The site on this target, the bacterial UPF0235 protein HT051_01075, mixes grease with negative charge. Its strands offer Leu2, Ala18, Leu20 and Thr25, and a helix offers Ala82, Ile85 and Leu89, but Glu23, Glu24, Glu79 and Glu86 lie among them. A binder has to cover the nonpolar surface while accommodating carboxylates that are costly to strip of water.

Target sequence: MLAVRLTPKSSRDGVDGAELHGEETYLKARVRALPSEGAANKALEKLIAKWLRVPGSSVSVAQGGKSRLKQVKIDGDPEELASKIEALLAS

Starting nanobody: EVQLVESGGGVVQPGGSLRLSCVASRINSPVLFMAWYRQTPGNQRDWLATIDIGGSTQYADSVKGRFTVSRDNAKNTVYLQMNSLRPEDTALYYCRDALLQYWGQGTLVTVSS

Predicted complex (target, then binder):
Amino acid sequence: MLAVRLTPKSSRDGVDGAELHGEETYLKARVRALPSEGAANKALEKLIAKWLRVPGSSVSVAQGGKSRLKQVKIDGDPEELASKIEALLAS
Amino acid sequence: EVQLVESGGGVVQPGGSLRLSCVASRINSPVLFMAWYRQTPGNQRDWLATIDIGGSTQYADSVKGRFTVSRDNAKNTVYLQMNSLRPEDTALYYCRDALLQYWGQGTLVTVSS
Repeated sequence: MLAVRLTPKSSRDGVDGAELHGEETYLKARVRALPSEGAANKALEKLIAKWLRVPGSSVSVAQGGKSRLKQVKIDGDPEELASKIEALLAS
Repeated sequence: EVQLVESGGGVVQPGGSLRLSCVASRINSPVLFMAWYRQTPGNQRDWLATIDIGGSTQYADSVKGRFTVSRDNAKNTVYLQMNSLRPEDTALYYCRDALLQYWGQGTLVTVSS
């Protein structure tokens, strides 16, 4: 599970890094898609799959449908995914 | 096979001090955000503090001034220094990879009069 703060209706799709804010820690992401329930979530799934270079079917918004703070499930080897995410964020 | 292992829990008297350790294993890169939580029976886990890879920290108001988080990136280890312990600090203490949301198994701290 990956916590993501999603900004819809943006000028671009992108991952903006991670942020520590109070007790919350999350990945910052933005998508062009409008903030309707399904459109923004679907765009986020596609963005994360592209960012991690994993199949789109392995990424789903598991929780936070209306909320800007989403819980994103990513199927795969947890150690490999953890290393990949940390390497991407450290670069 | 990402694994977080807490240690350093035990029994201390009120006013005492204890240092907890959290080791992240089987990751080549350091954990970017590590958090400490605690839990008493029947309650939710309460956030205590988070430290980022650069050493920046945030604390819950309830422990600010008494608890200090630090890290040793070469050992991929994060510490929780607990001072001026009170009986209400008795809990199971967990570390968490705050971004990827992995939990450790917990280490028990008992502050007994």

Every structure and binding change here comes from computation, not from laboratory measurement. Residues are numbered sequentially along each chain, without an antibody numbering scheme. Each step modifies the parent sequence, meaning the best design so far, and all substitutions are in the nanobody.

Step 1 computes p.Phe33Leu + p.Leu100Phe against the parent sequence; the prediction is strongly negative for binding. In the parent, CDR1 Phe33 rests on the target's Ala18, Glu19, Leu20 and Thr25, and CDR3 Leu100 on its Ala82 and Ile85. The variant cannot be placed with confidence, so its contacts are unknown. Losing a ring at one patch or crowding the other could each be responsible.

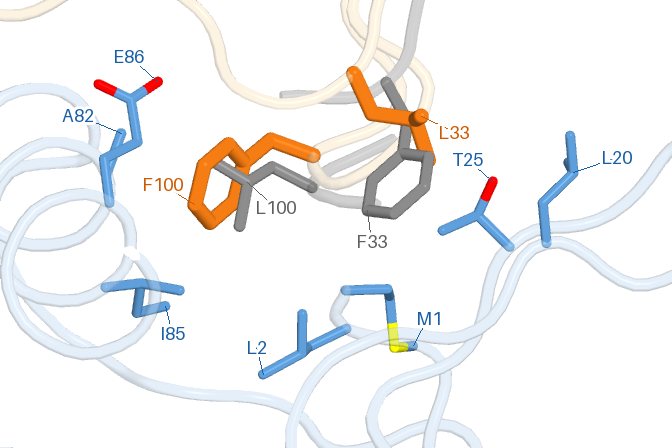
Positions of p.Phe33Leu + p.Leu100Phe near target Leu20, Thr25, Ala82 and Ile85, with old side chains gray, new ones orange and target residues blue. The close-ups each come from a single predicted structure, whose polar contacts are dashed; a bond that most other predictions lack is treated as absent in the text.

Step 2, p.Phe33Glu: a worse predicted binder. No reliable complex emerges. The substitution puts a carboxylate where a ring covered the target's Ala18 and Leu20, close to its Glu19, so lost packing and charge repulsion are both plausible costs.

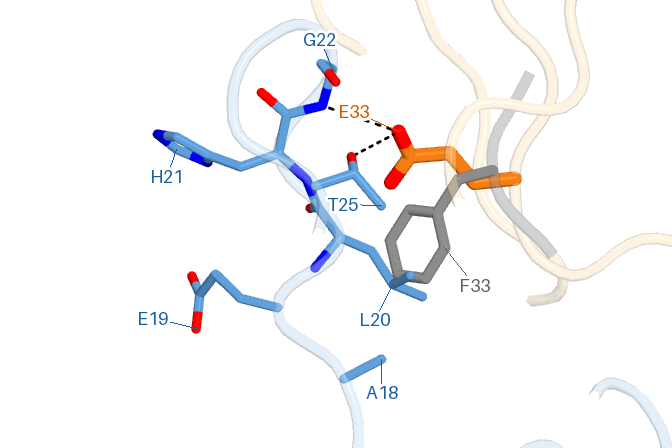
The p.Phe33Glu site with target Ala18, Glu19, Leu20 and Thr25.

In step 3, p.Phe33Leu + p.Asp97Trp lowers predicted binding. CDR3 Asp97 sits near the like-charged target Glu86, so removing its charge might be expected to help. However, tryptophan adds considerable bulk, the ring at 33 goes too, and the resulting pose is too uncertain to separate these effects.

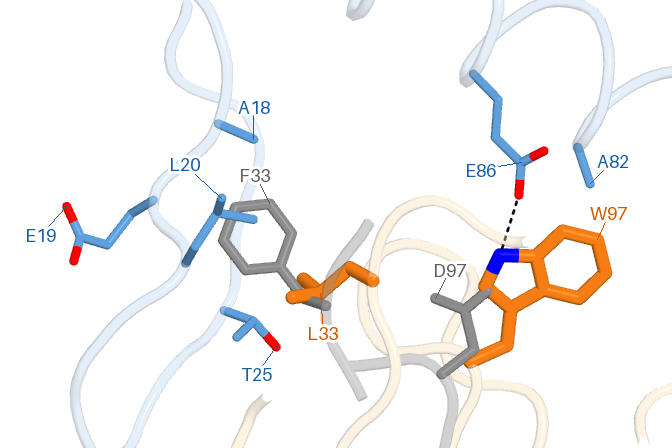
View of p.Phe33Leu + p.Asp97Trp with target Ala18, Leu20, Thr25 and Glu86.

After p.Tyr102Phe in step 4, the nanobody is predicted to hold the target about as tightly as the parent sequence does. Either ring at this CDR3 position lies against target Pro78, which suggests that the hydroxyl adds little. Tyr102 stays.

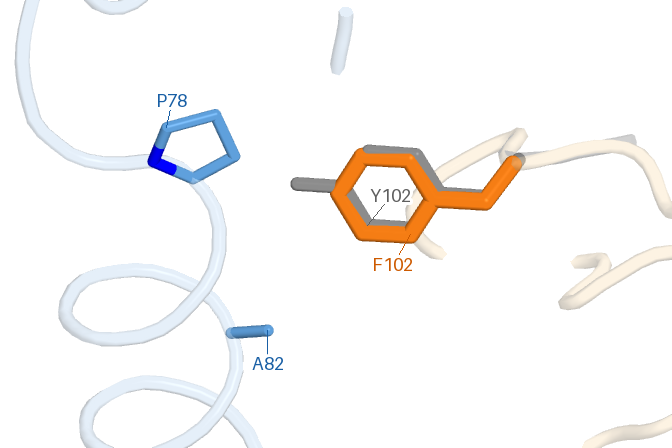
The p.Tyr102Phe site with target Pro78 and Ala82.

Step 5 assesses p.Ala98Leu + p.Gln101Met; the variant is predicted to bind far less strongly than the parent sequence. In CDR3, Ala98 touches target Thr25, while Gln101 hydrogen-bonds to the target's Gln71 and Met1 backbone. Methionine cannot reproduce the bonding of an amide, a likely cost, but without a trustworthy pose the leucine cannot be cleared.

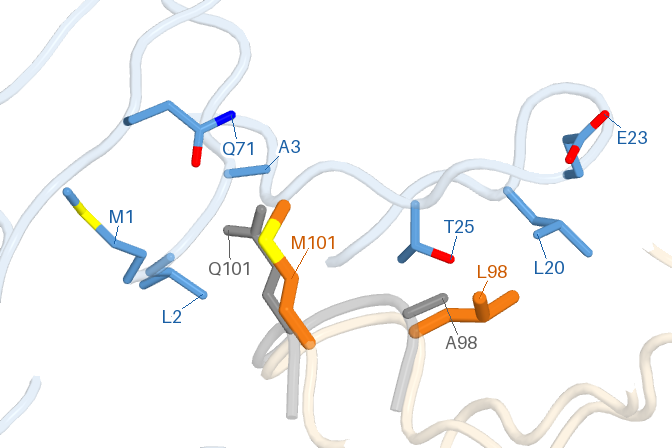
View of p.Ala98Leu + p.Gln101Met with target Met1, Thr25 and Gln71.

Step 6 computes p.Leu100Thr against the parent sequence; the result is essentially flat for binding. The shorter threonine keeps target Ala82 but no longer reaches Ile85. CDR1 may compensate, since Ile27 now meets target Ala82 and Ser83, and the Leu32 backbone hydrogen-bonds to target Glu86. Leu100 is retained.

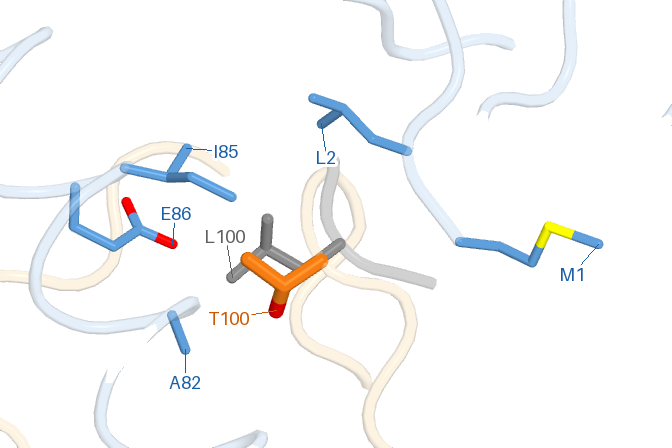
The p.Leu100Thr site with target Ala82, Ile85 and Glu86.

Step 7, p.Ser29Val + p.Ala98Gln: a better predicted binder. In CDR1, position 29 gives up a hydrogen bond to target Glu86 and instead leans on Glu79. Where Ala98 only touched target Thr25, Gln98 hydrogen-bonds to it and to the backbone of Gly22 and Glu23, and also lies against Glu24. A neutral amide suits this acidic loop because it can donate hydrogen bonds without adding negative charge. That may outweigh Gln101 losing its hold on target Met1, although neither substitution is tested alone. Both enter the parent sequence.

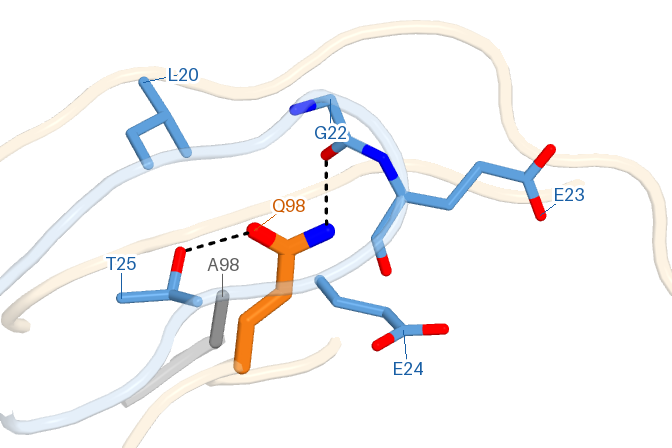
The p.Ala98Gln site with target Gly22, Glu23, Glu24 and Thr25.

In step 8, p.Ile27Pro lowers predicted binding. Neither residue at this CDR1 position makes a lasting contact with the target, so contacts do not explain the loss. Proline restricts the backbone and might alter the loop's shape.

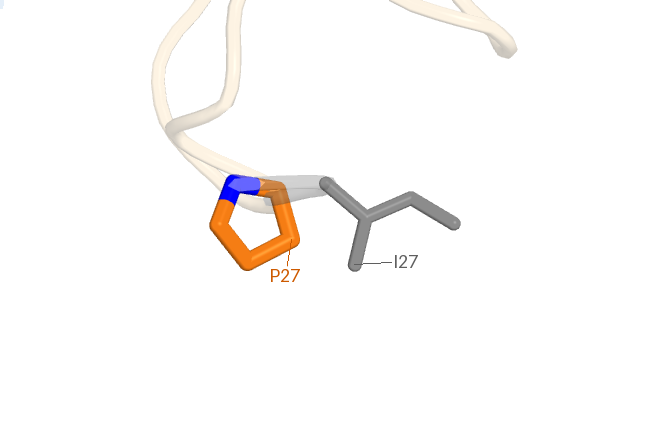
The p.Ile27Pro site, with the old binder laid onto the new pose and no target residue near enough to draw.

After p.Pro30Leu + p.Phe33Tyr in step 9, the predicted hold on the target is looser than that of the parent sequence. There, CDR1 Pro30 sits against target Ala82 and Glu86, and Phe33 against Ala18 and Thr25. Leucine loosens and enlarges the loop while tyrosine adds a hydroxyl, but the variant has no dependable placement to show which matters.

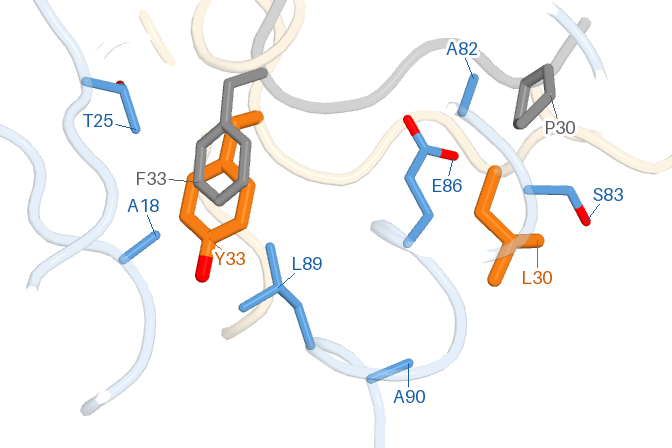
View of p.Pro30Leu + p.Phe33Tyr with target Ala18, Thr25, Ala82 and Glu86.

Step 10 assesses p.Thr50Gln + p.Gln101Ser; the variant is expected to bind far less strongly than the parent sequence. CDR2 Thr50 contacts target Leu20 and hydrogen-bonds to the Gly22 backbone, while Gln101 contacts target Ala3 and bonds to Gln71. The complex becomes uncertain. Glutamine may be too long for the first site, serine too short for the second, or both.

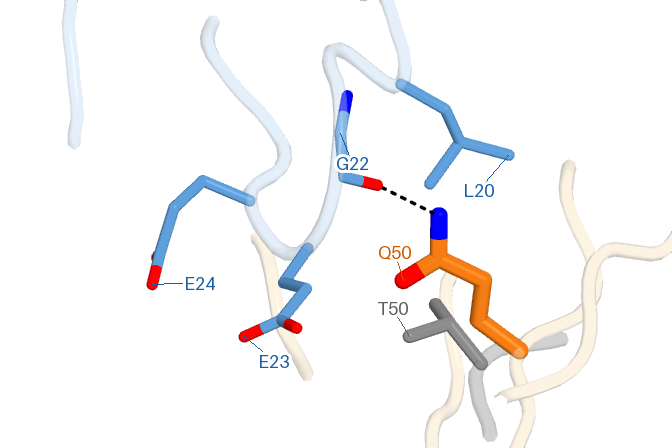
The p.Thr50Gln site with target Leu20, Gly22, Glu23 and Glu24.

Step 11 computes p.Pro30Arg against the parent sequence; the prediction is strongly negative for binding. A cation near target Glu86 looks attractive on paper, yet no convincing pose results. The compact ring of Pro30, against target Ala82 and Glu86, probably supplies a fit or loop shape that a long, flexible arginine cannot.

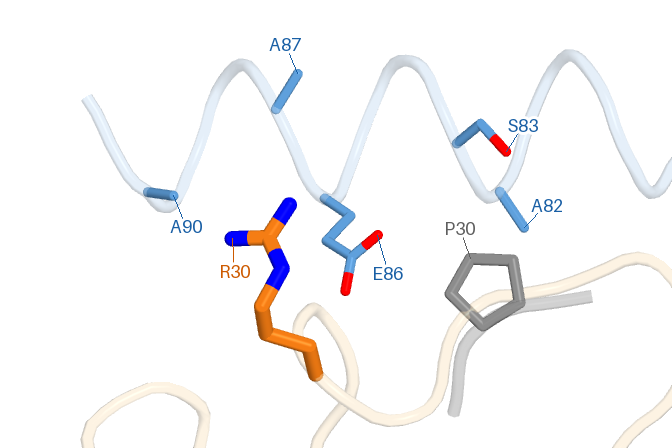
The p.Pro30Arg variant laid onto the earlier design's pose, with target Ala82, Ser83 and Glu86.

Step 12, p.Pro30Leu + p.Leu32Pro + p.Leu100Asp: a much worse predicted binder. All three original residues face the target helix, with Pro30 on Ala82 and Glu86, Leu32 on Ile85 and Glu86, and Leu100 on Ala82. Moving a proline within CDR1 could distort it, and aspartate is a poor partner for a nonpolar patch. With no credible pose, the blame cannot be divided.

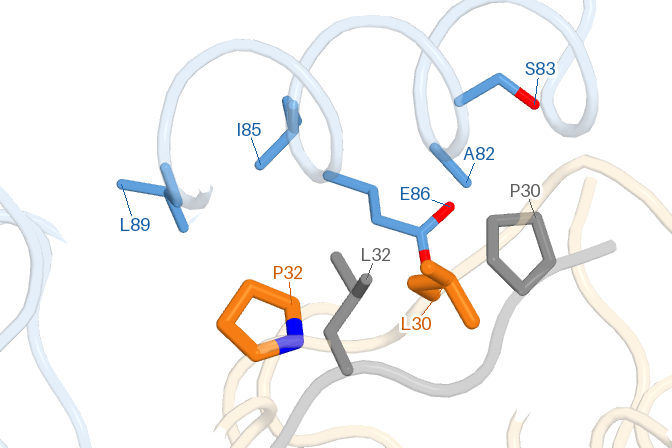
Positions of p.Pro30Leu + p.Leu32Pro, laid onto the earlier design's pose, with target Ala82, Ile85 and Glu86.

In step 13, p.Ile27Pro + p.Phe33Tyr + p.Asp97Glu raises predicted binding. Tyr33 covers target Ala18 and Thr25 just as phenylalanine did, and positions 27 and 97 have no persistent target contact before or after. The visible changes are elsewhere in CDR3: Leu99 trades target Leu2 for Ala18, Leu100 picks up Leu2, and Gln101 regains its hydrogen bond to the Met1 backbone. The gain may therefore come from a reseated loop, and no single substitution can claim it. Pro27 was unfavorable alone and Tyr33 appeared in a weaker pair, so context evidently matters. All three are carried forward.

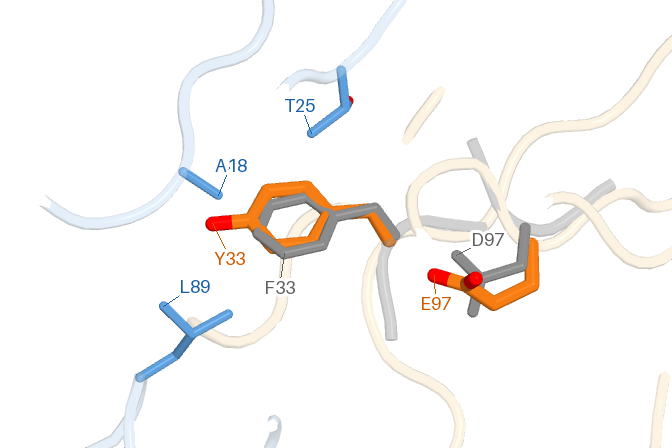
View of p.Phe33Tyr + p.Asp97Glu with target Ala18, Thr25 and Leu89.

After p.Tyr102Leu in step 14, the nanobody is predicted to grip more loosely than the parent sequence does. Tyr102 only grazes target Pro78, and leucine makes no stable contact. Binder Arg96 also loses its salt bridge to target Glu24, and Leu100 leaves target Leu2. Since phenylalanine was tolerated earlier, a ring here may help position CDR3.

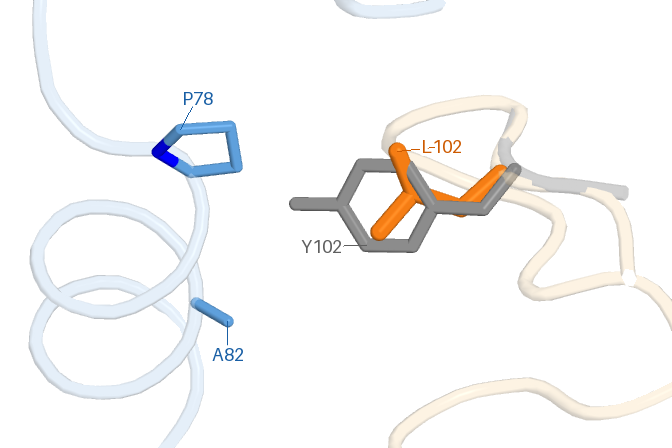
The p.Tyr102Leu site with target Pro78 and Ala82.

Step 15 assesses p.Leu100Arg; the variant is predicted to bind far less strongly than the parent sequence. Leu100 nestles among target Leu2, Ala82 and Ile85, whereas the arginine variant finds no well-defined pose. Threonine was accepted here earlier, so the likely problem is forcing a large, charged group into a nonpolar space.

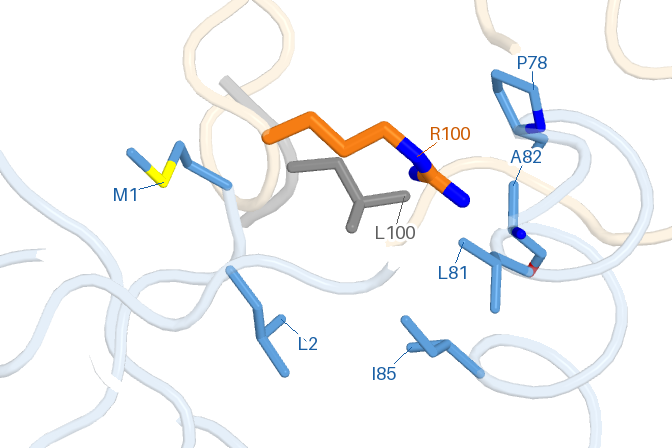
The p.Leu100Arg variant laid onto the earlier design's pose, with target Leu2, Ala82 and Ile85.

Step 16 computes p.Val31Lys against the parent sequence; the prediction is strongly positive for binding. CDR1 Val31 has no regular target contact, whereas Lys31 lies against target Glu86. The charges are complementary, although the model shows packing and no salt bridge. The surrounding loop shifts too. Asn28 gains hydrogen bonds to target Glu79 through side chain and backbone, while Arg26 loses its salt bridge to target Asp77, Val29 its packing on Glu79 and Pro30 its contact with Ala82. The lysine probably helps both electrostatically and by resettling CDR1, and it is kept.

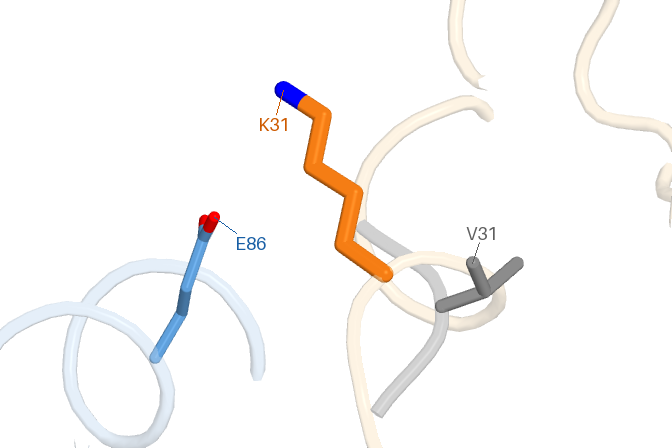
The p.Val31Lys site with target Glu86.

The best design is thus p.Ile27Pro + p.Ser29Val + p.Val31Lys + p.Phe33Tyr + p.Asp97Glu + p.Ala98Gln. Its interface is modelled with confidence, and its predicted binding is far better than that of the starting nanobody.

Final sequence: EVQLVESGGGVVQPGGSLRLSCVASRPNVPKLYMAWYRQTPGNQRDWLATIDIGGSTQYADSVKGRFTVSRDNAKNTVYLQMNSLRPEDTALYYCREQLLQYWGQGTLVTVSS

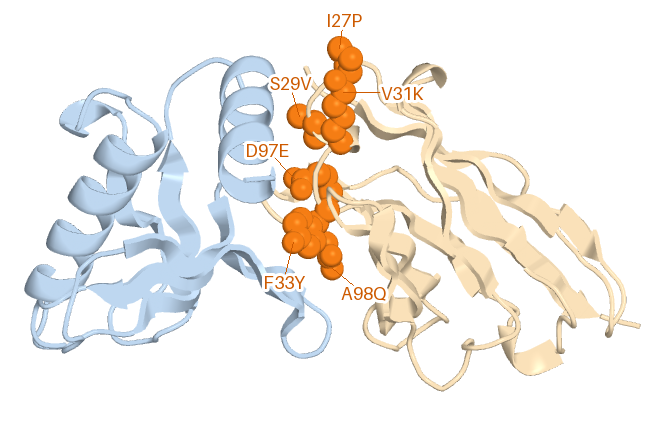
The whole final complex, with the target pale blue, the binder pale orange and side chains that differ from the start as orange spheres.

Against this target, the predictions favor a nonpolar center with polar support around it. On the binder, that center is an aromatic ring at 33 and Leu99 over target Ala18 and Thr25, with Leu32 and an uncharged, modestly sized residue at 100 against target Ala82 and Ile85. The favored designs keep hydrogen-bonding amides at Gln98 for target Thr25, Gln101 for Met1 and Gln71, and Asn28 for Glu79, though none of these is tested alone. They also place cations by the acidic residues, Lys31 at target Glu86 and Arg96 at Glu24, and retain Pro30 and a ring at 102, probably in part for loop shape.

The predictions argue against glutamate at 33, arginine at 30 or 100, and leucine at 102. Positive charge appears useful only where it fits, and in the clearest example it goes to a free position beside a glutamate, displacing no residue that already contacts the target.